The starting design is an antibody Fv, with a heavy chain (HC) and a light chain (LC), that sits on strands and loops of an acetyl-CoA carboxylase zinc finger domain-containing protein from Bacillota. Every structure and binding effect described here is a model's prediction, not an experimental finding.

Target: MKEKQLSLFKLLKFNKNPDKEIPENIHLEKNQLWCPYCSNIVVFVRDKRLGVKKCPICSITINDYWVKKVNHLV

Starting design: VH: QVQLVQSGAEVKKPGASVKVSCKASGYNFLSSYMEWVRQAPRQGLEWMGEIFPLYDVVRLNQKFKDRVTMTRDTSTSTVYMELSSLRSEDTAVYYCARDDDELGMGYWGQGTLVTVSS VL: DIVMTQTPLSLSVTPGQPASISCRSSQSLLNRNGYTPLYWYLHKPGQPPQLLIYEVSNRFSGVPDRFSGSGSGTDFTLKISRVEAEDVGVYYCMQVRQIPDTFGGGTKVEIK

The predicted pose of the binder on its target:
């Protein structure tokens, strides 16, 4: 069950195009970012295995082009 | 002021289950990983798994995946580790630990002795 | 699983003398982001484990500067420049490069 659930998650992720903008009705607090692949407000946290901040849900890192672009990060 | 307070020691028979609690305070509970590590008598440390409370994301050591459940209660800032189908080799001290802002397990609970005996 | 091998299994050290503990991983811990998630912990009798070193060489808050970590790839070392009585315990290296996270077998440090 667990491995089957992870496989379905990966398939869903691969089929999703990233959001190119944050929806107008979304309000982010200081520690929040928009995850363009989850289409959700997410707290990115440093992954101790990767050594960079990532979305804990989908594992996209803060260095991703669309994560940076939609959140106006450098 | 980071504190992790675990539930008390337990004595169990083989085949039973145990559920250990870890109540957190003094930091952002929802946005930090909570780790579980155990040590059997005269043995080294063994990583069991981790939970990210905000999103209820759990990663387990596959050695335990069929017997371990990790949950949290966000209203009480508490994480739970439940180990089922207990065996005598599960006798150990069980620790929760907070992953200290990506720096590793910087803050540990006091430990919970679980003894499995007939 | 990544196997972490520590040597020696135990050390008996005269107070004030240096100690060195080796940790070797069965595969490189360097990830594609240039990060090496290798940690050192001390487990003193009667206490929970405590973090000493994170990411190979960085001392955790409150850890005396007589502790230092070094290494890369598969070979890592913890050094104590002058062992003190409060340094007694079992030292563990730990990798978190790959699930399951794994510890070395431990190195017991005693005062002689």
């Amino acid at each position: 069950m667990k491995e089957k659930q992870l496989s379905l998650f990966k398939l869903l992720k691969f089929n999703k195009n990233p959001d190119k903008e944050i929806p107008e009705n979304i309000h982010l607090e200081k520690n929040q970012l928009w995850c363009p692949y989850c289409s959700n407000i997410v707290v990115f946290v440093r992954d101790k295995r990767l050594g960079v901040k990532k979305c804990p849900i989908c594992s996209i890192t803060i260095n991703d082009y669309w994560v940076k672009k939609v959140n106006h990060l450098v | 002021q980071v504190q992790l307070v675990q539930s008390g020691a337990e004595v169990k028979k083989p085949g039973a289950s145990v559920k250990v609690s870890c109540k957190a305070s003094g930091y952002n509970f929802l946005s930090s990983y909570m780790e579980w590590v155990r040590q059997a008598p005269r043995q080294g440390l063994e990583w069991m798994g981790e939970i990210f409370p905000l999103y209820d994301v759990v990663r387990l050591n596959q050695k335990f995946k069929d017997r371990v459940t990790m949950t949290r209660d966000t209203s009480t800032s508490t994480v739970y580790m439940e180990l089922s189908s207990l065996r005598s080799e599960d006798t150990a001290v069980y620790y929760c630990a907070r992953d200290d802002d990506e720096l590793g397990m910087g803050y540990w609970g006091q430990g919970t002795l679980v003894t499995v005996s007939s | 699983d990544i196997v972490m091998t520590q040597t020696p299994l135990s050390l008996s050290v005269t107070p004030g003398q240096p100690a060195s503990i080796s940790c070797r991983s069965s595969q490189s811990l360097l990830n594609r982001n240039g990060y090496t998630p290798l940690y050192w912990y001390l487990h003193k009798p009667g206490q929970p484990p405590q973090l000493l070193i994170y990411e190979v060489s960085n001392r955790f808050s409150g850890v005396p500067d007589r502790f230092s970590g070094s290494g890369s790839g598969t070979d890592f070392t913890l050094k104590i420049s002058r062992v003190e009585a409060e340094d007694v315990g079992v030292y563990y290296c730990m990798q978190v490069r790959q699930i399951p996270d794994t510890f070395g077998g431990g190195t017991k440090v005693e005062i002689k």

Numbering runs sequentially along each chain and follows no antibody scheme. A target loop presents K48 and R49 to a cluster of acidic side chains. HC E35 and HC D99 form salt bridges with K48, HC E50 pairs with R49, and LC D101 reaches both. CDR-L1 lies along target R49 to V52, while CDR-H2 covers a hydrophobic patch made of target V42, V43, V45, P56 and I57.

Each mutant is built on the current lead and compared with it, beginning with this design.

## Mutant 1

HC S31D adds charge where serine grazes target V43 and V45, and HC L54V shortens a leucine resting on V43. The pair comes out behind in the prediction. No reliable pose emerges, though poorer coverage of the hydrophobic patch is a plausible cause.

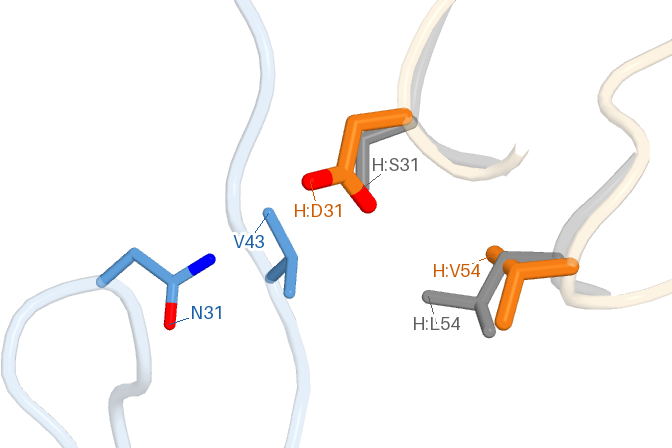
HC S31D and HC L54V overlaid on the earlier pose near target N31 and V43, with old side chains gray, new ones orange and target residues blue. Only one of the repeated predictions is pictured each time, with dashes for its possible hydrogen bonds; the text goes by what most predictions agree on, which may be fewer bonds.

## Mutant 2

LC I99W enlarges a residue lying against target R49, while LC D101G removes the carboxylate bridging K48 and R49. Predicted affinity decreases. The pose is uncertain, and either crowding or lost charge pairing could be responsible.

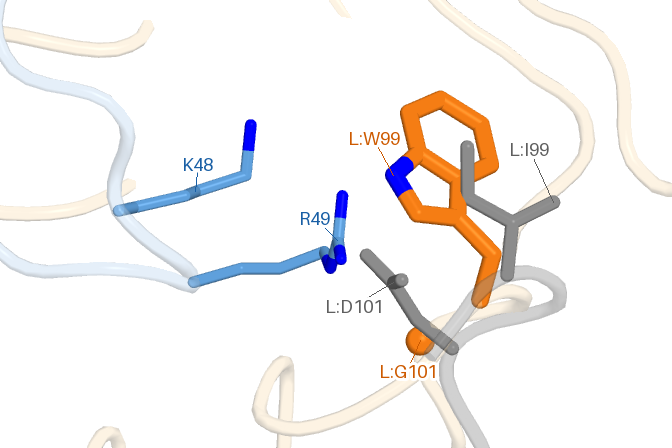
LC I99W and LC D101G beside target K48 and R49.

## Mutant 3

HC D101G strips the side chain from a CDR-H3 aspartate that has no stable contact with the target. The edit is predicted to be helpful, and this mutant becomes the current lead. The glycine's backbone hydrogen-bonds to target R46. Glycine is small and allows unusual backbone angles, which probably lets the loop settle closer.

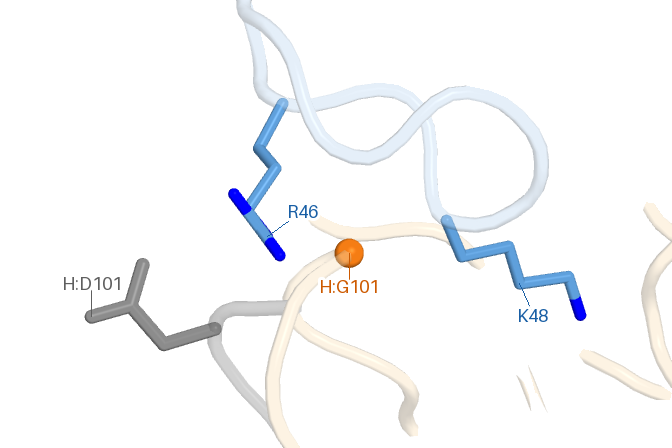
HC D101G near target R46 and K48, with the old binder overlaid on the new pose.

## Mutant 4

HC V58F puts a ring at a CDR-H2 position that makes no lasting target contact. The edit is predicted to be harmless but no real help, so it is not kept. The phenylalanine reaches target K2 and E3, while HC R59 loses its salt bridge to target D47. Gain and loss may cancel.

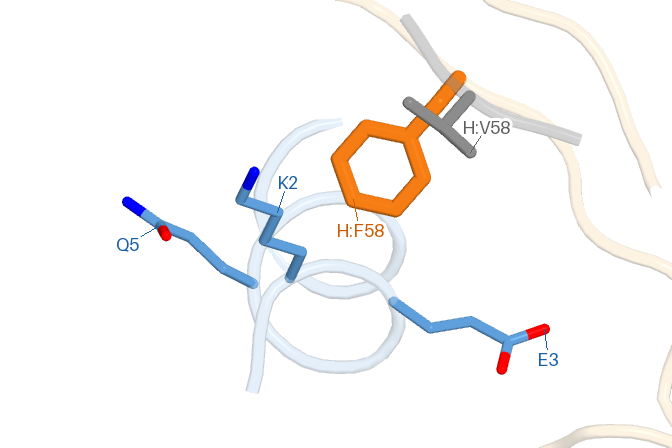
HC V58F with target K2, E3 and Q5.

## Mutant 5

HC G101Y replaces the glycine whose backbone bonds to target R46. Predicted affinity falls. There is no dependable pose, but a tyrosine may be too bulky or too restrictive for that close backbone approach.

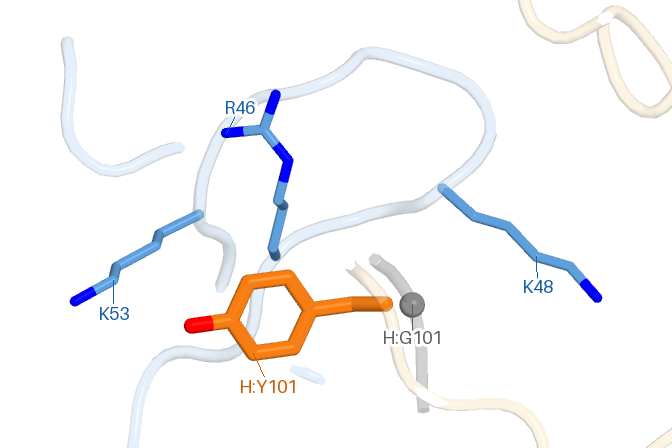
HC G101Y with target R46, K48 and K53.

## Mutant 6

LC N31Y replaces an asparagine hydrogen-bonded to the backbone of target R49 and L50, and LC I99S shrinks the isoleucine against R49. This mutant comes out far behind in the prediction. Its placement is unresolved, but both edits plausibly take support away from the same target loop.

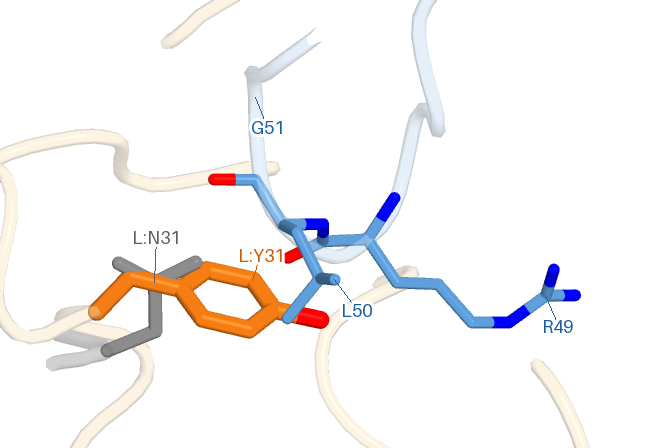
LC N31Y overlaid on the earlier pose near target R49, L50 and G51.

## Mutant 7

HC S31W adds bulk where serine brushes target V45, and HC D99K reverses the charge of a salt-bridge partner of target K48. Together they are predicted to be very harmful. No clear pose results. Repulsion between the lysines is a natural suspect, although the tryptophan may contribute.

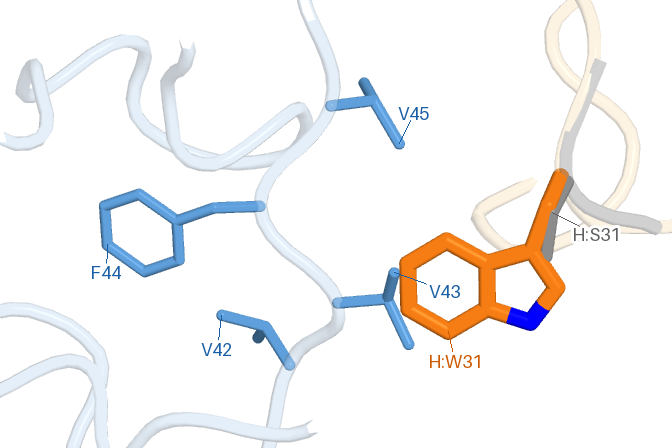
HC S31W overlaid on the earlier pose near target V42, V43, F44 and V45.

## Mutant 8

HC F52W enlarges the ring seated on target V45 and P56, and LC R97D reverses a charge at the fringe of target R49. Predicted affinity decreases, and the pose is uncertain. An acid near R49 looks reasonable, which casts suspicion on the tryptophan's fit, but the effects cannot be separated.

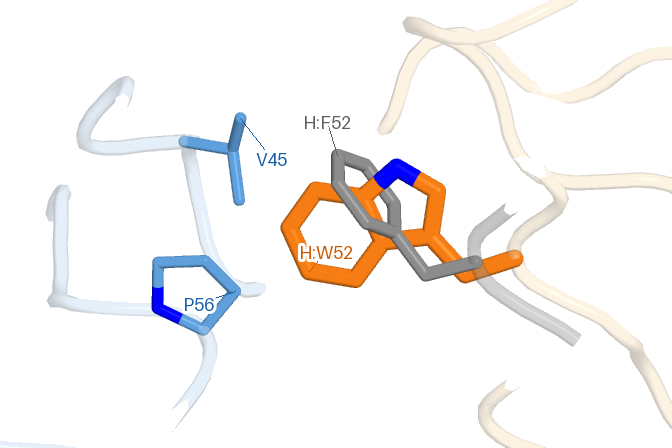
HC F52W beside target V45 and P56.

## Mutant 9

HC Y33D replaces a tyrosine in light contact with target V45, R46 and D47, while HC E102D shortens a glutamate lying along R46. Predicted affinity drops sharply. With no trustworthy pose the cause stays open, though trading a ring for an acid near target D47 could be costly.

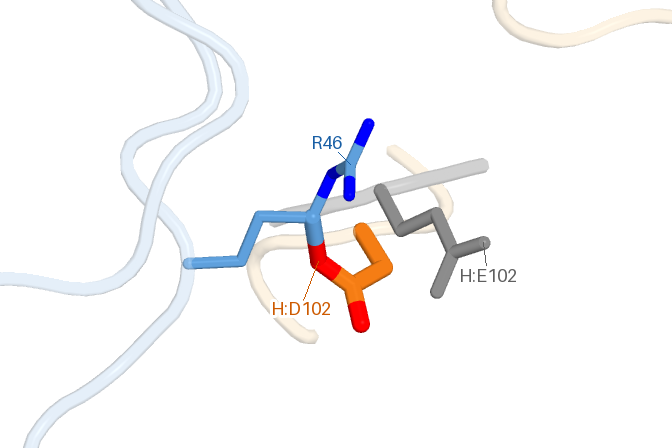
HC E102D beside target R46.

## Mutant 10

HC S31T adds a methyl group where serine skims target V45. LC Y35V removes a ring spread across target R46, R49, L50 and G51. The mutant comes out far ahead in the prediction, and both edits join HC D101G in the current lead.

The threonine only grazes V43 and V45, and the valine keeps just the G51 contact. The gains appear elsewhere: HC G101 adds a backbone-to-backbone hydrogen bond with target K48, and LC E55 forms a salt bridge with target R46. Removing the ring may let the target seat more closely, though neither edit is tested alone.

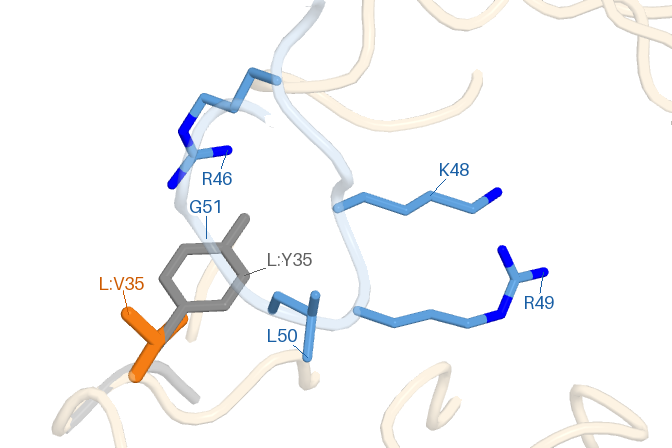
LC Y35V with target R46, K48, R49, L50 and G51.

## Mutant 11

HC E50V removes a salt-bridge partner of target R49, and LC Y39I replaces a tyrosine just within reach of target K48. The combination is predicted to be strongly harmful. It has no reliable pose, but leaving R49 enclosed with less countercharge is a likely penalty.

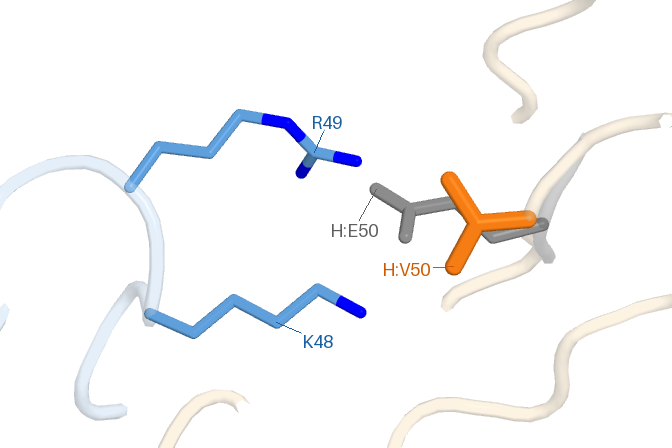
HC E50V overlaid on the earlier pose near target K48 and R49.

## Mutant 12

HC G101V adds a branched side chain where the backbone bonds to target R46 and K48. LC R97W replaces an arginine that brushes target R49. Predicted affinity decreases greatly.

The valine rests against R46, but both hydrogen bonds are gone, and the tryptophan remains peripheral. HC L54 and HC D99 also lose their snug contacts with target V43 and K48, respectively. Since aspartate and tyrosine also trail glycine here, HC position 101 probably needs glycine's size or flexibility.

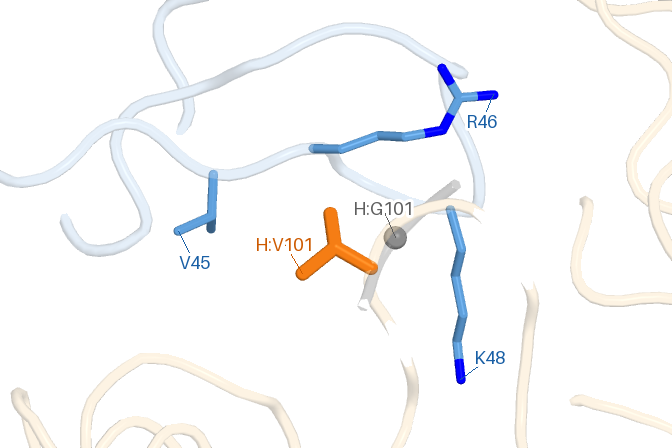
HC G101V with target V45, R46 and K48.

## Mutant 13

HC L54A trims the leucine on target V43, and LC I99E makes the residue against target R49 acidic. In the prediction, this pair comes out behind. The glutamate keeps the R49 contact and adds a salt bridge, and HC R59 now leans on R49 too, but the alanine loses hold of V43. Another charge partner for an already paired arginine may not repay that loss.

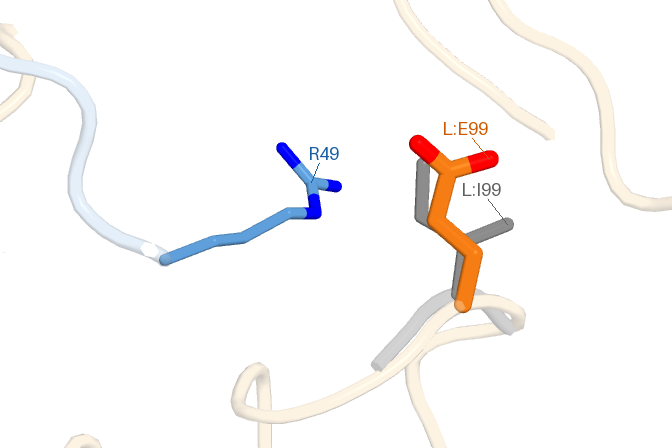
LC I99E beside target R49.

## Mutant 14

HC D100Y replaces an aspartate in slight contact with target R46, and LC V96Y enlarges a valine nestled against target K48 and R49. The edits are predicted to be harmful. LC Y96 keeps the valine's contacts, while HC Y100 finds no stable partner. The HC G101 hydrogen bonds and the LC E55 salt bridge disappear, suggesting that added bulk disturbs the seating.

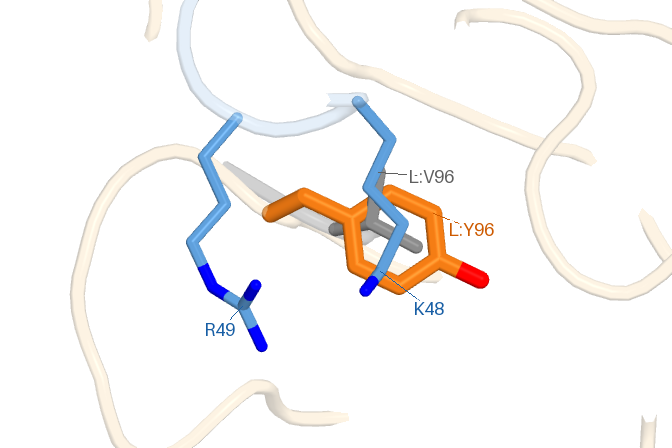
LC V96Y beside target K48 and R49.

## Mutant 15

HC G104A adds a methyl group at a position with no persistent target contact, and LC V96A trims the valine against target K48 and R49. Predicted affinity increases, so both edits enter the current lead. HC A104 lightly touches K48, and LC A96 stays against K48 while releasing R49. The pair may give the lysine a better-shaped pocket, but the contacts alone do not explain the gain.

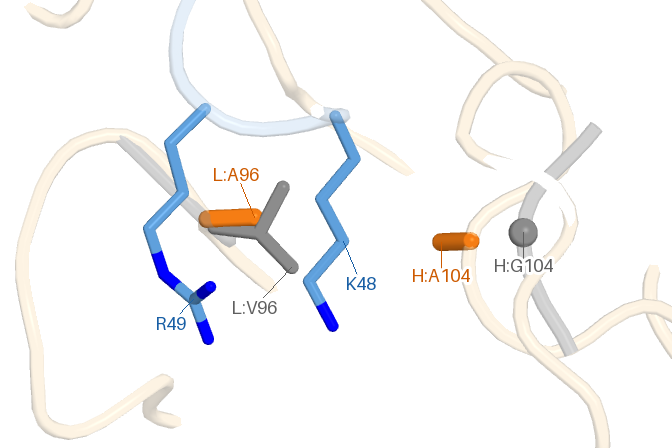
LC V96A and HC G104A with target K48 and R49.

## What the predictions favor

Mutant 15 is the best design overall and comes out far ahead of the start in the prediction. It carries HC S31T, D101G and G104A with LC Y35V and V96A, and its interface is modelled with confidence.

Final design: VH: QVQLVQSGAEVKKPGASVKVSCKASGYNFLTSYMEWVRQAPRQGLEWMGEIFPLYDVVRLNQKFKDRVTMTRDTSTSTVYMELSSLRSEDTAVYYCARDDGELAMGYWGQGTLVTVSS VL: DIVMTQTPLSLSVTPGQPASISCRSSQSLLNRNGVTPLYWYLHKPGQPPQLLIYEVSNRFSGVPDRFSGSGSGTDFTLKISRVEAEDVGVYYCMQARQIPDTFGGGTKVEIK

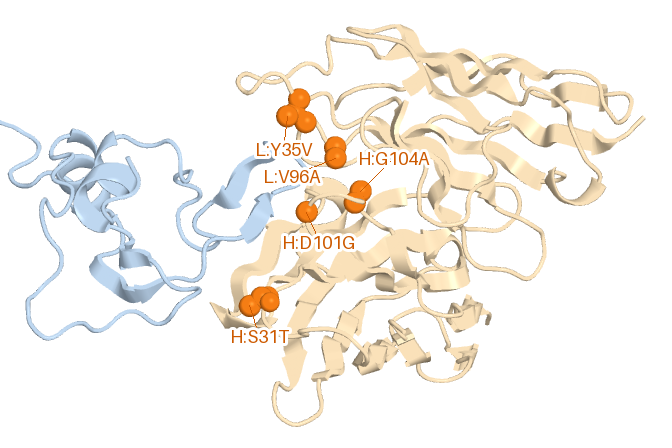
The whole final complex, with the target pale blue, the binder pale orange and side chains that differ from the start as orange spheres.

The predictions favor an acidic cradle for target K48 and R49, built from HC E35, E50 and D99 and LC D101, with LC E55 pairing with target R46. LC N31 and N33 supply amides for the target loop's backbone, and LC I99 flanks R49. The hydrophobic patch suits the aromatic and aliphatic side chains of HC F52, L54 and Y55.

Around these anchors, small residues fare best. Glycine at HC 101 has the most direct support. Valine at LC 35, alanine at LC 96 and HC 104, and threonine at HC 31 are supported only through paired edits. The predictions argue against removing or reversing the cradle's charges, shortening HC L54, or adding bulky side chains near the target's basic loop, where a new contact may not make up for lost backbone hydrogen bonds.